Mutating a nanobody against a BlaI/MecI/CopY family regulator

The target, an Actinomycetes transcriptional regulator of the BlaI/MecI/CopY family: MFGLGERESAIMDVLWTAERPMKVREVLDSLEGRRLAYTTVMTILDNLHRKEWVQRAMGGLAYRYVPAFSREEAAARALRQVLQASGDPDGALLYFAESATDRESELLRAALGKKQRRS

The starting nanobody: QVQLVESGGGLVQAGGSLKVSCAASGRTLSDNFMAWFRQAPGKEREFVSGITRPRYRFYADSVKGRFTISRDNTKNTVSLQMDSLKPEDTAVYYCAAQVIPSTLSEDEKAFAYWGQGTQVTVSS

The predicted pose of the binder on its target:
Amino acid sequence: MFGLGERESAIMDVLWTAERPMKVREVLDSLEGRRLAYTTVMTILDNLHRKEWVQRAMGGLAYRYVPAFSREEAAARALRQVLQASGDPDGALLYFAESATDRESELLRAALGKKQRRS
Amino acid sequence: QVQLVESGGGLVQAGGSLKVSCAASGRTLSDNFMAWFRQAPGKEREFVSGITRPRYRFYADSVKGRFTISRDNTKNTVSLQMDSLKPEDTAVYYCAAQVIPSTLSEDEKAFAYWGQGTQVTVSS
């Protein structure tokens, strides 16, 4: 999901769902259906930190982790990367806009209206 | 040049509530870790609460459950709602912003931008 491996995606999902900073043990405990070692979860969190997907804060003797951006922002970044990787980003965007659902059009109009108020 | 301006301080009875706000100008700080610190007379300035870009919230143990930090990126503001106030919460409250880092810190030395503070006084 969003260019992440399966384990990375599961950990990000835990962090986004918790909506609070989490230590490695807390993340591990929330992955109950996945048989991962503590050190494996710690390594993945450190890799996500290096990739700037998470930020960390020292709490006592251990880091606590938070997402660097929201689930919605992660989706938007992934969409932008798909557009930039296409051979014609402008054409792809226009095609998407022309085929947008009523709901998508409504949301886009609202969002773009806010941006147009800026000089 | 970044300026942080606090407002909303004042005198309140113990058990009461107060909301302090911080407006940023000169630059949008929507990507920054924003925090509130406080300093009581004769004491060191201490971390109270912080909020990340996607609104993940940090609280000092002494205020957890009583204070709520929030941010409004369209107004470039950060607010601290303070409930169940105690005389021990009396302090000058400072808004601060950390330069964008991969590792967040509650240490005041990690914060590059500071407001001038707003006085909160809680009477018994």

The site centred on the target's strand residues Gln55 to Met58, Arg64, Val66 and Pro67, with adjoining loops and helices. The binder's CDR2 brought Arg53, Pro54, Tyr56 and Phe58 to this surface, while CDR3 paired with the backbone of target Arg56. Numbering is sequential along each chain, not by an antibody scheme. All structures and outcomes here were computed, not measured in a laboratory.

The first candidate carried the mutation p.Phe58Ser, and predicted affinity fell sharply. Binder Phe58 had rested against target Pro21, Ala57, Arg64 and Val66. The variant could not be placed reliably, but a small polar serine probably left this largely nonpolar patch uncovered.

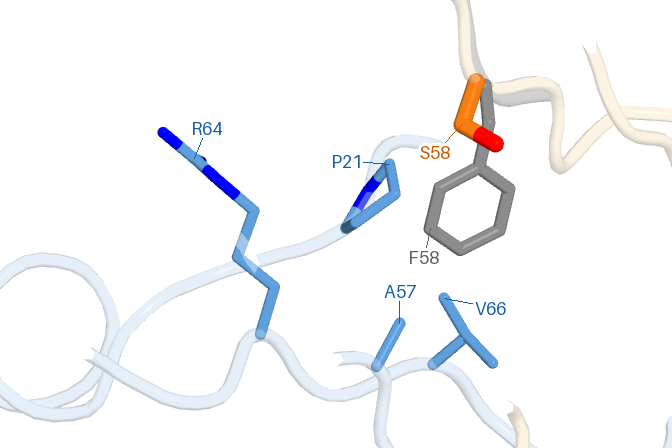
The p.Phe58Ser mutation, old side chain gray and new orange, with target Pro21, Ala57, Arg64 and Val66 in blue. Here and below, any dashes link polar atoms that lie close in one sampled model; the text counts only contacts that most of the models share.

Combining p.Thr103Ile with p.Leu104Trp was disfavored by the calculation. Binder Thr103 had only grazed target His49, Arg56 and Tyr63, while binder Leu104 lay against target Gln55 and paired with the Arg56 backbone. Added bulk may have disturbed that pairing, although the pose was uncertain and neither mutation could be singled out.

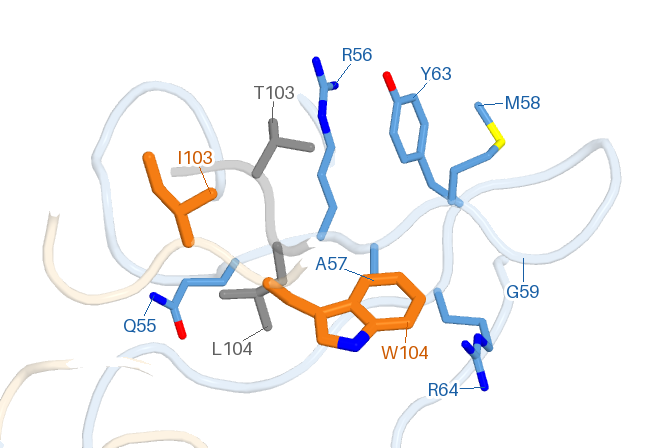
Mutations p.Thr103Ile and p.Leu104Trp, overlaid on the earlier pose, near target Gln55, Arg56 and Tyr63.

The mutation p.Tyr56Arg was predicted to be very damaging. Binder Tyr56 had contacted target Glu19, Arg20, Val66 and Pro67 and hydrogen-bonded to the Leu15 backbone. No dependable pose emerged; a flexible, charged arginine plausibly suited the valine and proline poorly.

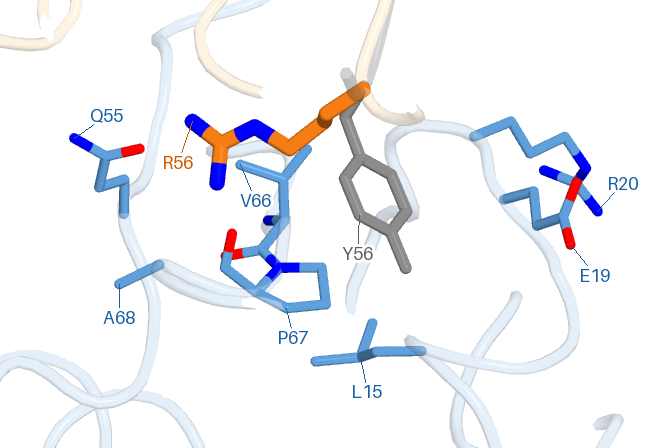
The p.Tyr56Arg mutation, overlaid on the earlier pose, beside target Glu19, Arg20, Val66 and Pro67.

With p.Phe58Lys and p.Leu104His together, predicted affinity dropped steeply. Both replaced hydrophobic side chains at the interface with more polar ones, which probably cost packing. The binder's placement was too uncertain to show how.

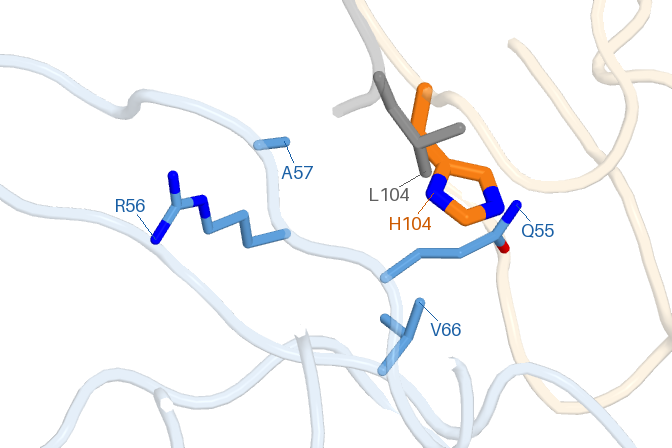
The p.Leu104His mutation, overlaid on the earlier pose, near target Gln55, Arg56, Ala57 and Val66.

A candidate pairing p.Tyr56Phe with p.Phe58Tyr was disfavored. It removed a hydroxyl from the residue that had bonded to target Leu15 and added one at the patch around target Pro21 and Val66. Either could have mattered, and the new contacts remained unresolved.

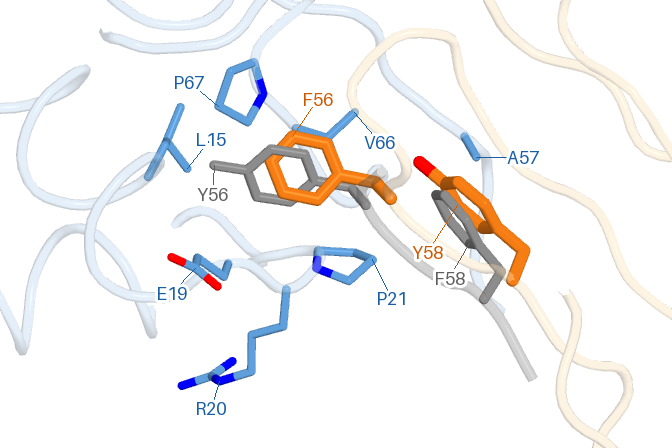
Mutations p.Tyr56Phe and p.Phe58Tyr with target Leu15, Pro21 and Val66.

Next, p.Phe58Gln lowered predicted affinity greatly, with no trustworthy pose. Glutamine is longer than serine yet also fared badly, suggesting that the patch around target Val66 needed a nonpolar surface as well as reach. The starting nanobody remained the working design.

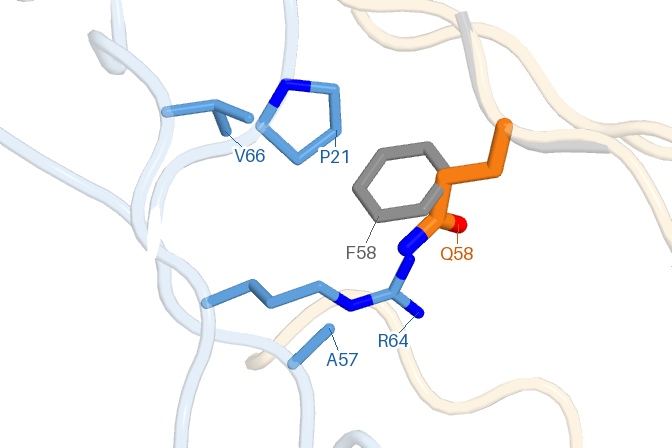
The p.Phe58Gln mutation, overlaid on the earlier pose, among target Pro21, Ala57, Arg64 and Val66.

With p.Glu106Phe, predicted affinity rose, and this candidate became the working design. Binder Glu106 had formed a salt bridge with target Arg64; the phenylalanine instead leaned on target Ala57. Binder Thr103 also gained hydrogen bonds to target His49 and Arg56. Salt bridges compete with water, so nonpolar contact and a better-seated loop may have outweighed the loss.

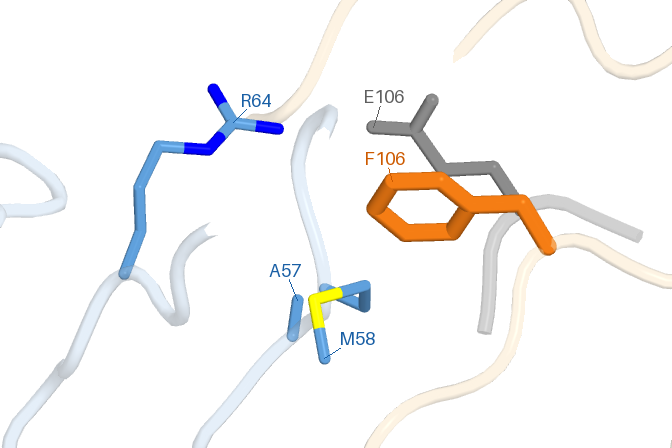
The p.Glu106Phe mutation beside target Ala57, Met58 and Arg64.

The mutation p.Pro101Ser was predicted to be advantageous and was carried forward too. The backbone hydrogen bond to target Gln55 persisted, while binder Thr103 lost its hydrogen bond and packing with target Arg56. These contacts did not explain the gain; releasing proline's backbone constraint was one possibility.

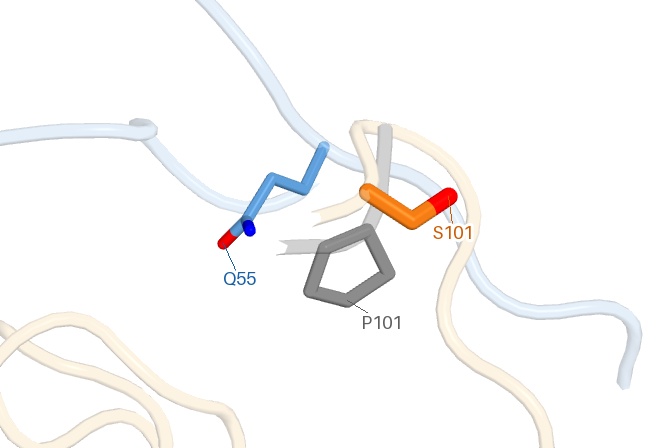
The p.Pro101Ser mutation next to target Gln55.

Introducing p.Tyr56His made predicted affinity fall. Histidine still touched target Glu19, Val66 and Pro67 but no longer Arg20, although binder Pro54 gained contact with target Ser70. The smaller, more polar ring probably covered this surface less well.

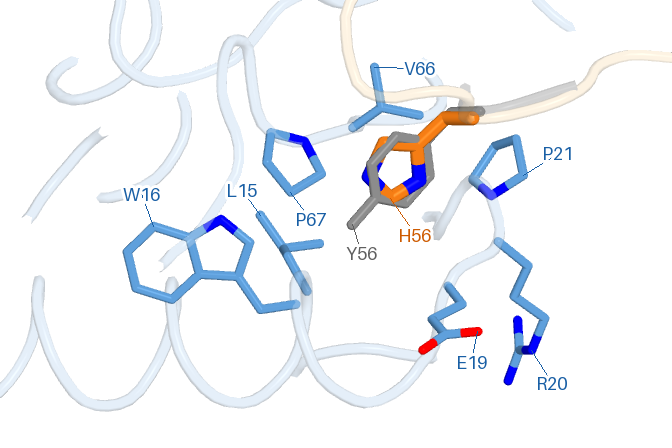
The p.Tyr56His mutation with target Glu19, Arg20, Val66 and Pro67.

The mutation p.Phe106Tyr was predicted to be tolerated, with essentially no change, and was not kept. Either ring lay against target Ala57, so the hydroxyl apparently added little. Binder Tyr56 and Phe58 lost contact with target Arg20 and Arg64, respectively, without evident net cost.

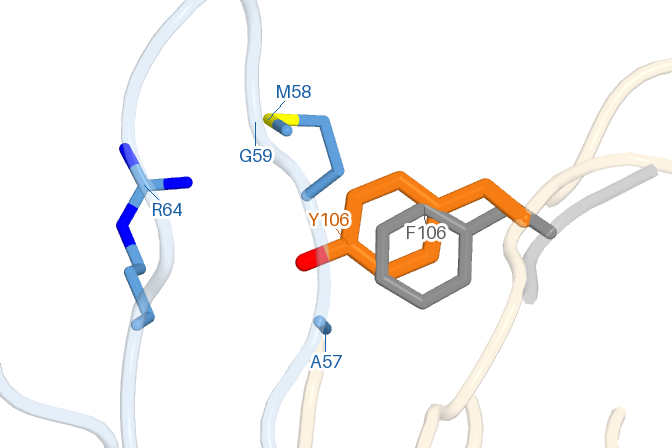
The p.Phe106Tyr mutation near target Ala57, Met58, Gly59 and Arg64.

Together, p.Thr103Val and p.Leu104Phe were strongly disfavored. Binder Val103 met target Met58 but lacked threonine's hydrogen bond to target His49. Binder Phe104 kept leucine's contacts, added packing against target Arg56 and Val66, and paired with the Met58 backbone. Broader contact thus did not help; the lost hydrogen bond or a shifted loop may have cost more.

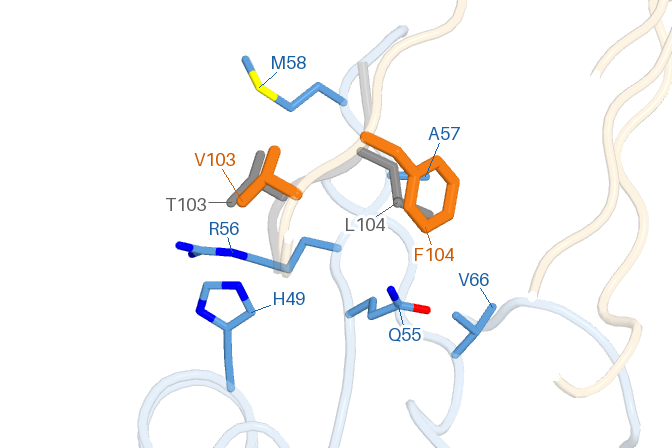
Mutations p.Thr103Val and p.Leu104Phe with target His49, Arg56, Met58 and Val66.

The candidate combining p.Tyr56Ile and p.Thr103Asp was favored by the calculation and became the working design. Isoleucine retained tyrosine's packing partners and added target Pro21. Aspartate preserved the hydrogen bond to target His49 and settled against target Arg56, forming a salt bridge. Elsewhere, binder Pro54 gained contact with target Ser70, binder Ser102 lost a hydrogen bond to target His49, and binder Leu104 left target Ala57. Both mutations looked chemically complementary, but neither was tried alone.

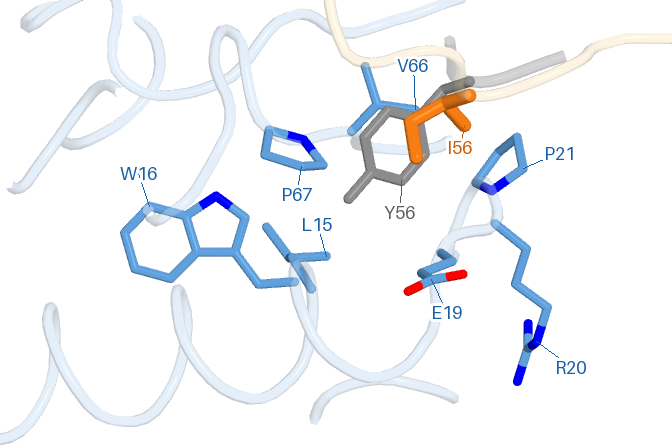
The p.Tyr56Ile mutation among target Glu19, Arg20, Pro21, Val66 and Pro67.

After p.Asp103Trp, predicted affinity fell. Tryptophan lay against target His49, Arg56 and Tyr63 but gave up aspartate's hydrogen bond and salt bridge. Binder Ser102 and Leu104 recovered their lost contacts, apparently too little to replace those polar interactions.

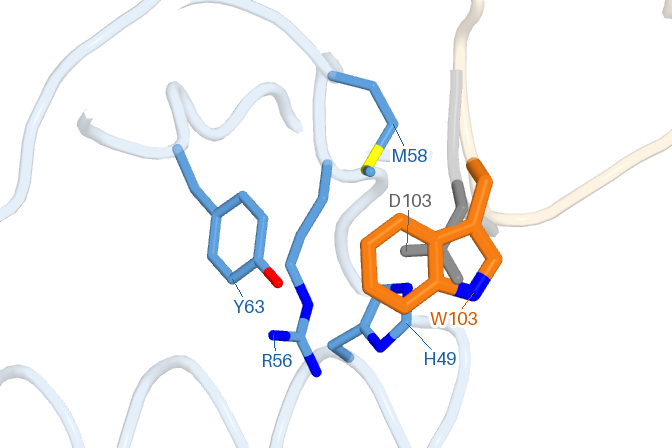
The p.Asp103Trp mutation beside target His49, Arg56, Met58 and Tyr63.

The pair p.Ser101Asn and p.Ser102Asn left predicted affinity about level and was not adopted. Binder residue 101 lost its backbone hydrogen bond to target Gln55, merely brushing that residue. Binder residue 102 shifted its packing from target His49 to Gln55 but kept its backbone bonds to target His49 and Arg56, which perhaps mattered more than its side chain.

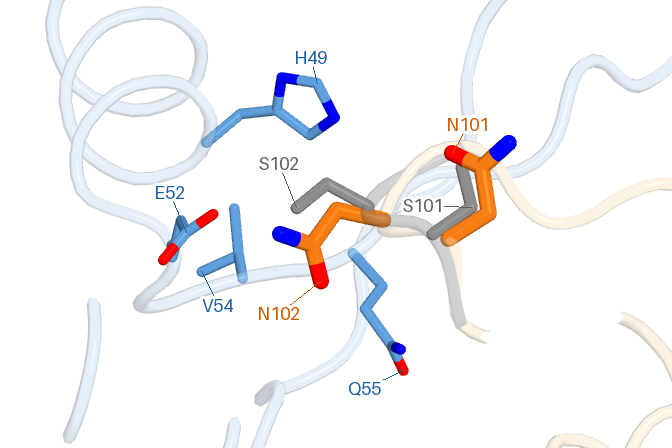
Mutations p.Ser101Asn and p.Ser102Asn near target His49, Glu52, Val54 and Gln55.

A candidate with p.Ile56Gln and p.Ser101Tyr was predicted to be severely damaging. Glutamine hydrogen-bonded to the backbone of target Arg20 but lost isoleucine's packing against Arg20 and Pro21, and binder Phe58 lost contact with target Arg64. Binder Tyr101 kept the backbone bond to target Gln55. A penalty for polarity at binder position 56 would fit the arginine and histidine results, though the tyrosine may have contributed.

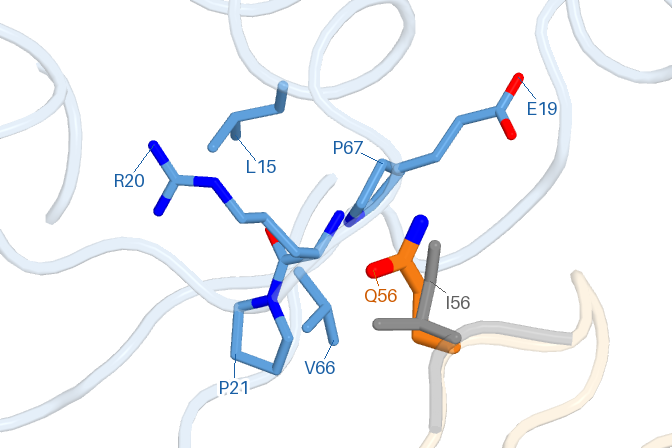
The p.Ile56Gln mutation with target Glu19, Arg20, Pro21, Val66 and Pro67.

On its own, p.Ser101Asn was predicted to be neutral, so serine stayed. The backbone hydrogen bond to target Gln55 remained, consistent with a contact that depended little on the side chain.

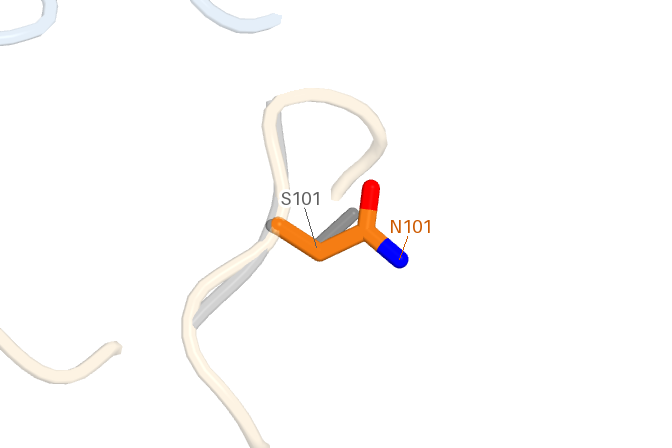
The p.Ser101Asn mutation, with no target residue near enough to be drawn.

The best design overall carried p.Tyr56Ile, p.Pro101Ser, p.Thr103Asp and p.Glu106Phe. Its interface was confidently modelled, and its predicted affinity stood far above that of the start.

Its sequence: QVQLVESGGGLVQAGGSLKVSCAASGRTLSDNFMAWFRQAPGKEREFVSGITRPRIRFYADSVKGRFTISRDNTKNTVSLQMDSLKPEDTAVYYCAAQVISSDLSFDEKAFAYWGQGTQVTVSS

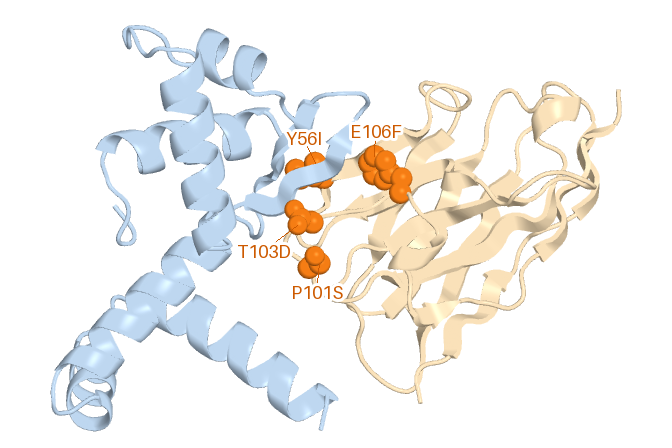
The whole final complex, target pale blue and binder pale orange, with side chains changed from the start as orange spheres.

In CDR2, the predictions favored hydrophobic cover for the target surface around Pro21 and Val66: phenylalanine at binder position 58 and isoleucine at 56, the latter adopted alongside Asp103. Every candidate introducing a polar or charged residue at 56 or 58 was disfavored. Binder Arg53, salt-bridged to target Glu73 though near Arg77, and binder Pro54, against target Ala68 to Ser70, were never varied.

In CDR3, the predictions favored serine or asparagine at 101, aspartate at 103 facing target His49 and Arg56, and an aromatic ring at 106 against target Ala57. They also favored keeping leucine at binder position 104, which joined residue 102 in pairing with the backbone of target Arg56. The changes to avoid were hydrophobic residues at binder position 103 and possibly rings at 104, although those rings were only tried alongside other mutations.